# Reshaping a nanobody against an ArsR-type protein

Target, an HTH arsR-type domain-containing protein from Actinomycetes: MTLTRAERIELLQAVADPVRWAVLEELADTTKCVCDIRKRVPVPANLLSYHLKVLRDTGLVTATRRGRWIDYALADDARRLMHAALPGGPAEGPA

Starting nanobody: QVQLQESGGGLVQPGGSLRLSCAASGTIADIDILGWYRQAPGKERELVASISKRNIKLYAESVEGRFTISRDNVKNTLYLQMNSLKPEDTAMYYCRDDTSKSWGQGTQVTVSS

Folding the sequences together gives this model.
Amino acid sequence: MTLTRAERIELLQAVADPVRWAVLEELADTTKCVCDIRKRVPVPANLLSYHLKVLRDTGLVTATRRGRWIDYALADDARRLMHAALPGGPAEGPA
Amino acid sequence: QVQLQESGGGLVQPGGSLRLSCAASGTIADIDILGWYRQAPGKERELVASISKRNIKLYAESVEGRFTISRDNVKNTLYLQMNSLKPEDTAMYYCRDDTSKSWGQGTQVTVSS
């Protein structure tokens, strides 16, 4: 449950974008393909792909192939990562 | 599906060191998240460390400062350097592709005098 300062900042920067925030909300409780994400996050597909790559590369989101579809989900530890990235003293632990 | 094979386990005295390796059949640079897990007898399997493509590393509190996860994309291998080993670290250690949820076979680490 520990990260360096640089890693914490990189994670917070990945979360602190309006499009990426909306994507994380859409994936909070369910796996979705690009088309389903776009129903609630109406940005061009190439822009969404860029944001999904940022989230994948930091370890917040995973992509799994399902036939010709790609399903996106929160990574298993995404909430732990986001919580651990917050600056500050004694944490209450993951909510 | 990526196939994973752990090695480097063994018997070591308290305070000793071991380096675990995990070889993958696919390209590890393409895997979103790789991790090391462990399971002691009578306990649930727990996360020890994970690493993202950006080399953002998450450690369990119990191993912080003693263990280091790393990957070598040239050798296509995930590592766990374990220092200052304690009897409480005794467990079967597994590597995992957290994206595909694939597991290795495990390698036993036993810390005993």

The site on the target spans helix residues such as Glu7, Glu10, Leu11, Arg56 to Thr58 and Leu81, the strand from Val61 to Arg65, and loops at the N-terminus and around Asp76 and Asp77. Numbering is sequential along each chain, not by an antibody scheme.

Every structure, gain, loss and tie described here is computed rather than measured. Each candidate makes its swaps in the parent, the best nanobody so far.

## 1. What do R54G and I56V do in CDR2?

Arg54 forms a salt bridge with target Glu10 and a backbone hydrogen bond with Asp57. Ile56 packs against the target's Glu7, Glu10, Leu11 and Thr58.

The candidate scores level with the parent, which stays. Gly54 keeps the backbone bond, and Val56 still reaches Glu7 and Thr58. The salt bridge may be dispensable, though contacts gained elsewhere could mask its loss.

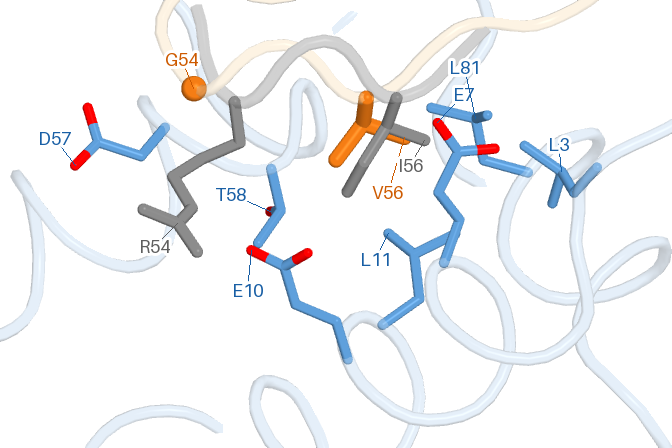
R54G and I56V near target Glu7, Glu10, Asp57 and Thr58, with old side chains gray, new ones orange and target residues blue. These views use one predicted model apiece and draw its polar contacts as dashes; the text follows the consensus of the predictions, so the two can differ.

## 2. How does S100Y fare in CDR3?

Ser100 has no lasting contact with the target.

With tyrosine, the design scores above the parent and replaces it. Tyr100 lies against target Thr64, while binder Asp98 gains a hydrogen bond to the backbone of target Asp76. The ring probably covers strand surface that serine cannot reach.

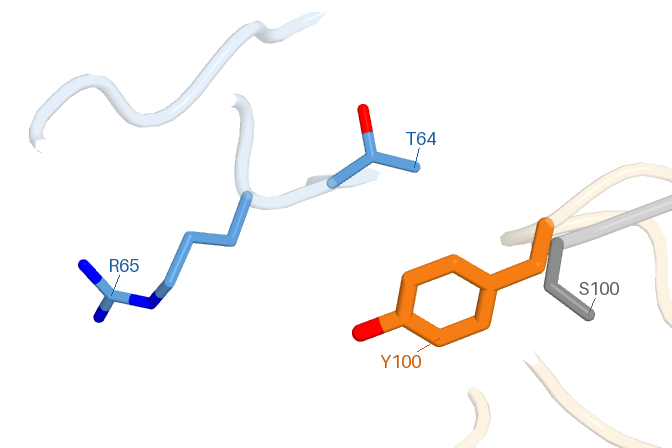
S100Y beside target Thr64 and Arg65.

## 3. What happens with L58W?

Leu58, in CDR2, sits against the target's hydrophobic Met1, Leu3 and Leu81.

The candidate scores far below the parent and is dropped. It has no reliably predicted binding position, so its contacts are unknown. Tryptophan is also hydrophobic, but its rigid double ring may fit this patch poorly.

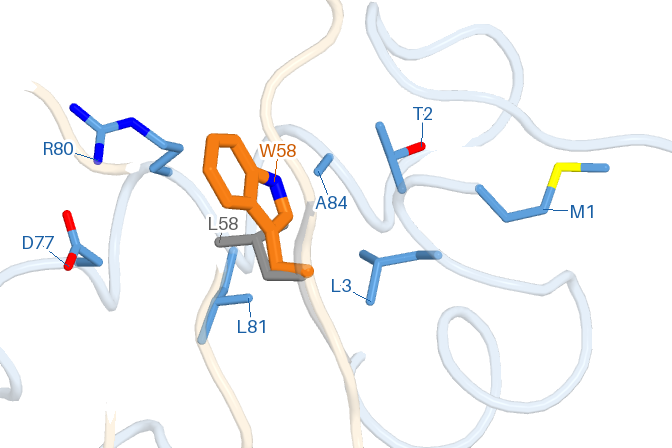
L58W among target Met1, Leu3, Arg80 and Leu81.

## 4. What comes of pairing I56L with L58K?

Ile56 rests on the target's Glu7, Glu10, Leu11 and Thr58, and Leu58 on Met1, Leu3 and Leu81.

This pair scores far below the parent, and the modelled complex is too uncertain to read. Putting a charge among hydrophobic side chains is a plausible cost, but the altered branching at 56 could contribute too.

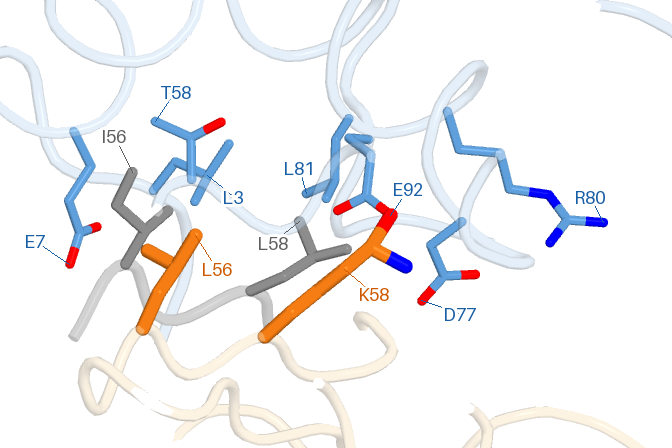
I56L and L58K with target Leu3, Glu7, Thr58 and Leu81.

## 5. How does I33R change CDR1?

Ile33 packs against target Gly59, Thr62 and Ala75.

The arginine version scores below the parent and is set aside. Arg33 keeps Gly59, reaches Leu81 and forms a salt bridge with Asp77, but leaves Thr62 and Ala75. Confining a long, charged side chain here may cost more than the bridge returns.

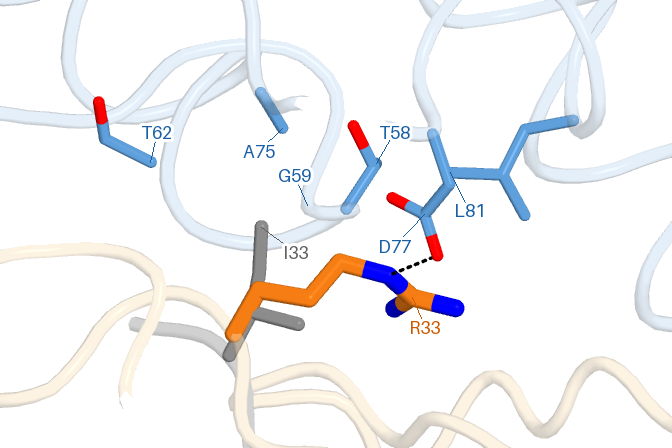
I33R with target Gly59, Thr62, Ala75, Asp77 and Leu81.

## 6. What follows from S52R and K57R?

In CDR2, Ser52 hydrogen-bonds to the backbone of target Asp57 and touches Thr58. Lys57 bonds to target Glu7 through its own backbone.

Together the swaps score below the parent, so neither is kept. Arg57 preserves its bond, while Arg52 lies on Thr58 and Gly59 without serine's hydrogen bond. The binder also loses its Tyr59 bond to target Thr2 and its Arg96 salt bridge to Asp76. Bulk at 52 may shift the fit, although that swap is not tested alone.

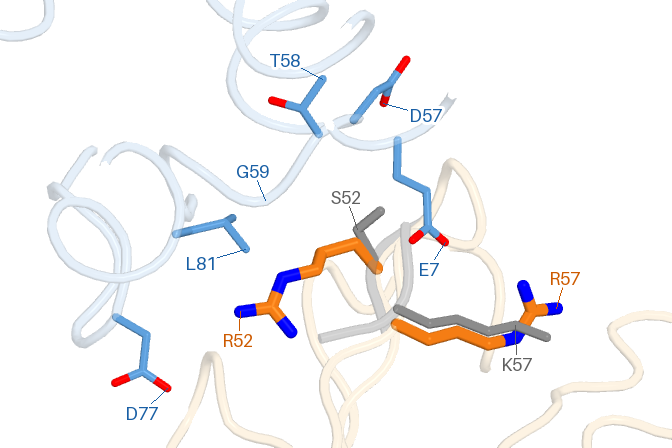
S52R and K57R near target Glu7, Asp57, Thr58 and Gly59.

## 7. What is the effect of D32W?

Asp32, in CDR1, forms a salt bridge with target Arg56, packs on it and Thr62, and hydrogen-bonds to the Ala63 backbone.

Tryptophan scores below the parent, and aspartate stays. Trp32 still touches Arg56 and bonds to Ala63, but the salt bridge and the Thr62 contact are gone. An opposite charge seems to suit the arginine better than a large ring does.

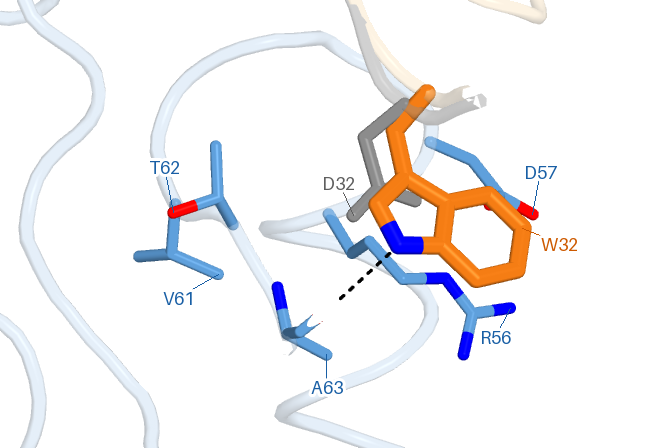
D32W beside target Arg56, Thr62 and Ala63.

## 8. How do I33V and D98Q fare together?

Ile33 contacts target Gly59, Thr62 and Ala75. Asp98, in CDR3, hydrogen-bonds to the backbone of target Asp76 and sits close to that residue's negative charge.

The candidate scores above the parent, and both swaps carry forward. Val33 touches only Gly59. Gln98 keeps the backbone bond and adds hydrogen bonding to target Asp77. Trading charge repulsion for a neutral hydrogen-bond donor is a likely benefit, but the two swaps' shares cannot be separated.

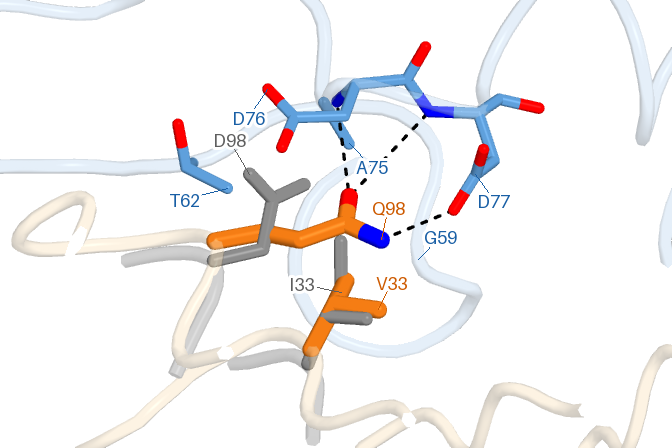
I33V and D98Q with target Gly59, Thr62, Asp76 and Asp77.

## 9. What does K53Q do?

Lys53, in CDR2, holds its positive charge near that of target Arg56.

The result is about even, so the parent keeps its lysine. Gln53 removes the like-charge pairing and only grazes target Asp57. The repulsion may be weak to begin with, perhaps because water screens it.

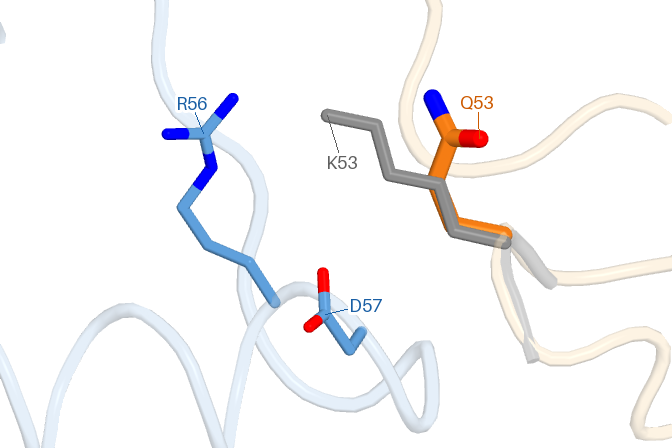
K53Q near target Arg56 and Asp57.

## 10. Where do S50A and R96W lead?

Ser50, in CDR2, just brushes target Asp77. Arg96, in CDR3, forms a salt bridge with target Asp76.

This candidate scores far below the parent and is discarded. No dependable arrangement of the two proteins emerges. Tryptophan cannot supply the salt bridge and alanine lacks serine's hydroxyl, so either loss could matter beside this acidic loop.

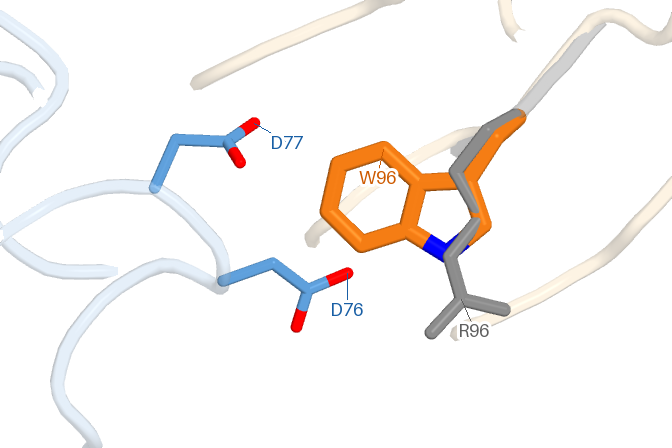
R96W, laid onto the parent's pose, beside target Asp76 and Asp77.

## 11. What does L58Y do to the fit?

Leu58 still nestles against target Met1, Leu3 and Leu81.

Tyrosine scores far below the parent's leucine and is not kept. Tyr58 contacts Arg80 and Leu81, abandoning Met1 and Leu3. Binder Leu47 also loses target Met1, and binder Arg54 loses its backbone bond to target Asp57. As with tryptophan, the ring probably mismatches the patch, here unsettling other contacts too.

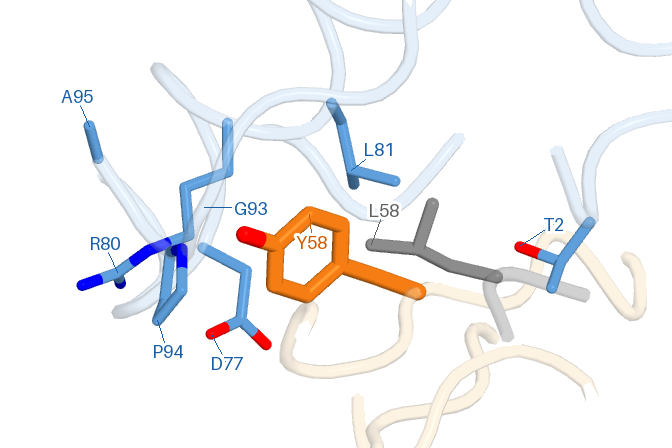
L58Y with target Thr2, Asp77, Arg80 and Leu81.

## 12. How does T99N turn out?

Thr99, in CDR3, uses its backbone to hydrogen-bond to target Thr64.

Asparagine scores above the parent, making this candidate the new one. Asn99 packs on target Thr62 and bonds to the Ala63 backbone, and binder Tyr100 gains a bond to the backbone of target Arg65. A short amide appears well suited to the strand's exposed backbone groups.

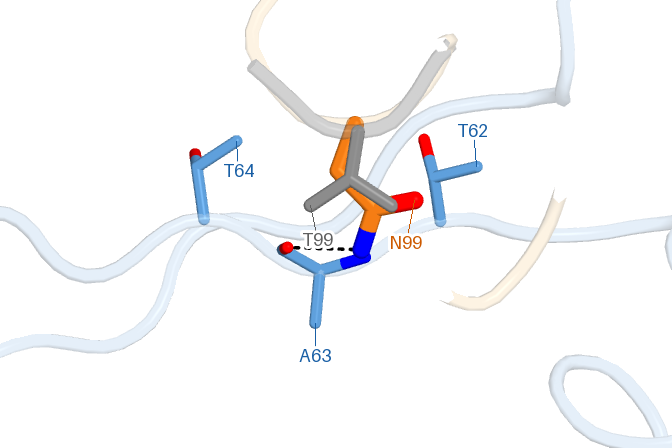
T99N along target Thr62, Ala63 and Thr64.

## 13. What about N99V?

The newly placed Asn99 touches target Thr62 and hydrogen-bonds to the Ala63 backbone.

Valine scores below the parent, so asparagine remains. Val99 packs on Thr62 and Thr64 and, like the similarly shaped threonine, bonds to Thr64 through its backbone. The Ala63 bond disappears, as does the one from binder Tyr100 to target Arg65. Extra packing apparently cannot replace them.

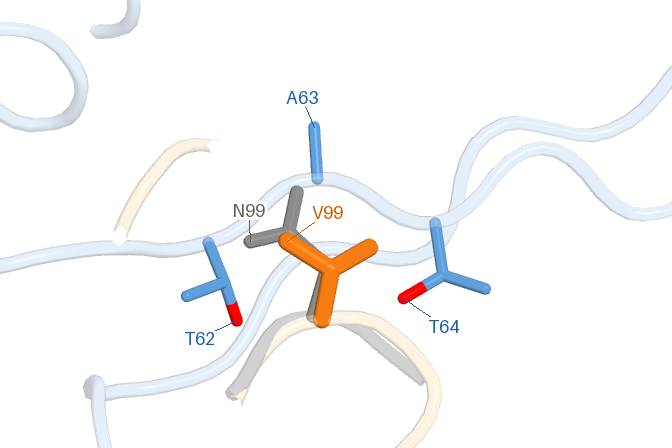
N99V along target Thr62, Ala63 and Thr64.

## 14. What changes with S50G?

Ser50 makes only glancing contact with target Asp77.

The swap scores below the parent and is dropped. Gly50 has no stable contact with the target, but so small a loss hardly explains the result. Glycine's flexibility might loosen the base of CDR2.

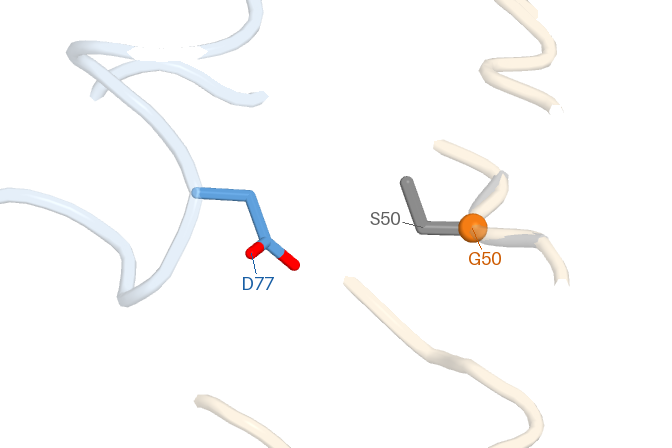
S50G near target Asp77.

## 15. How does I56K play out?

Ile56 lies against the target's acidic Glu7 and Glu10, and also Leu11 and Thr58.

Lysine scores far below the parent, which is retained. Lys56 forms a salt bridge with Glu10 but gives up isoleucine's packing, and binder Ser52 loses its hold on target Asp57 and Thr58. Despite the nearby acids, the spot seems to call for a compact nonpolar side chain.

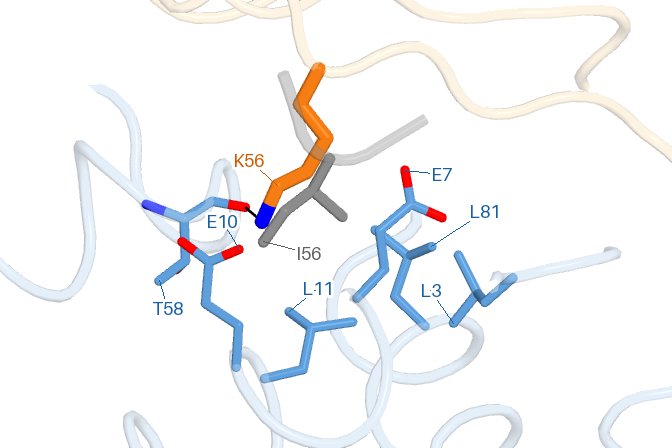
I56K among target Glu7, Glu10, Leu11 and Thr58.

## 16. What do Q98H and N99K do in CDR3?

Gln98 hydrogen-bonds to target Asp77 and the Asp76 backbone. Asn99 touches target Thr62 and bonds to the Ala63 backbone.

The pair scores far below the parent and is not adopted. His98 only skims Thr62 and Asp76, Lys99 only skims Ala63 and Thr64, and binder Tyr100 loses its bond to target Arg65. Losing the amides' hydrogen bonds probably loosens the loop, though neither swap can be singled out.

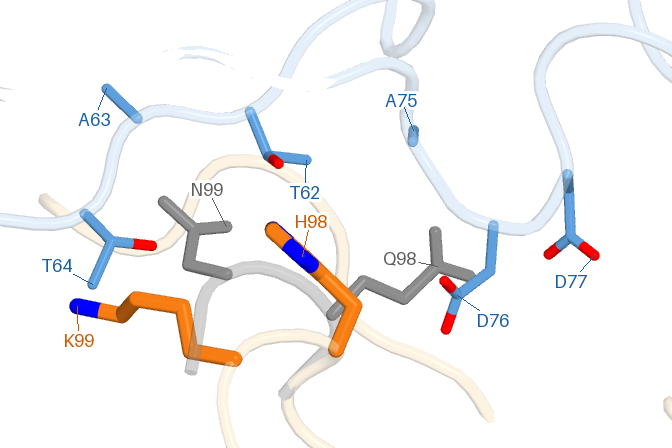
Q98H and N99K with target Thr62 to Thr64, Asp76 and Asp77.

## What does this target want from a binder?

The best design is candidate 12, which carries I33V, D98Q, T99N and S100Y. It scores far above the start, and its interface is predicted with confidence.

Its sequence: QVQLQESGGGLVQPGGSLRLSCAASGTIADIDVLGWYRQAPGKERELVASISKRNIKLYAESVEGRFTISRDNVKNTLYLQMNSLKPEDTAMYYCRDQNYKSWGQGTQVTVSS

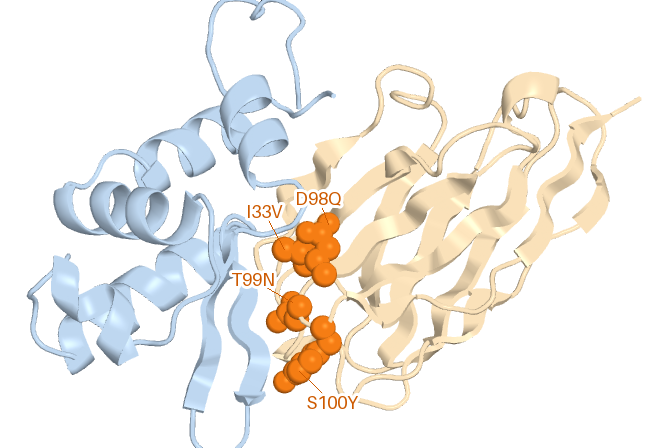
The final complex, with the target pale blue, the binder pale orange and side chains that differ from the start as orange spheres.

In CDR2, the predictions favor compact hydrophobic side chains: Leu58 against target Met1, Leu3 and Leu81, and Ile56 against Leu11, Thr58 and the neighboring glutamates. Serine is the preferred residue among those tried at 50 and 52, while 53 and perhaps 54 look more forgiving. In CDR1, they favor an acid at 32 facing target Arg56, and a modest nonpolar residue at 33.

In CDR3, the favored pattern is a neutral amide at 98 for the target's Asp76 and Asp77, asparagine at 99 for the strand backbone, and tyrosine at 100 against Thr64. Binder Arg96 and Lys101 supply positive charge to target Asp76, although neither is tested alone.

The modelled results argue against aromatic rings at 58, tryptophan at 32, and long positive side chains at 33 or 56, where a new salt bridge does not make up for the fit it disturbs.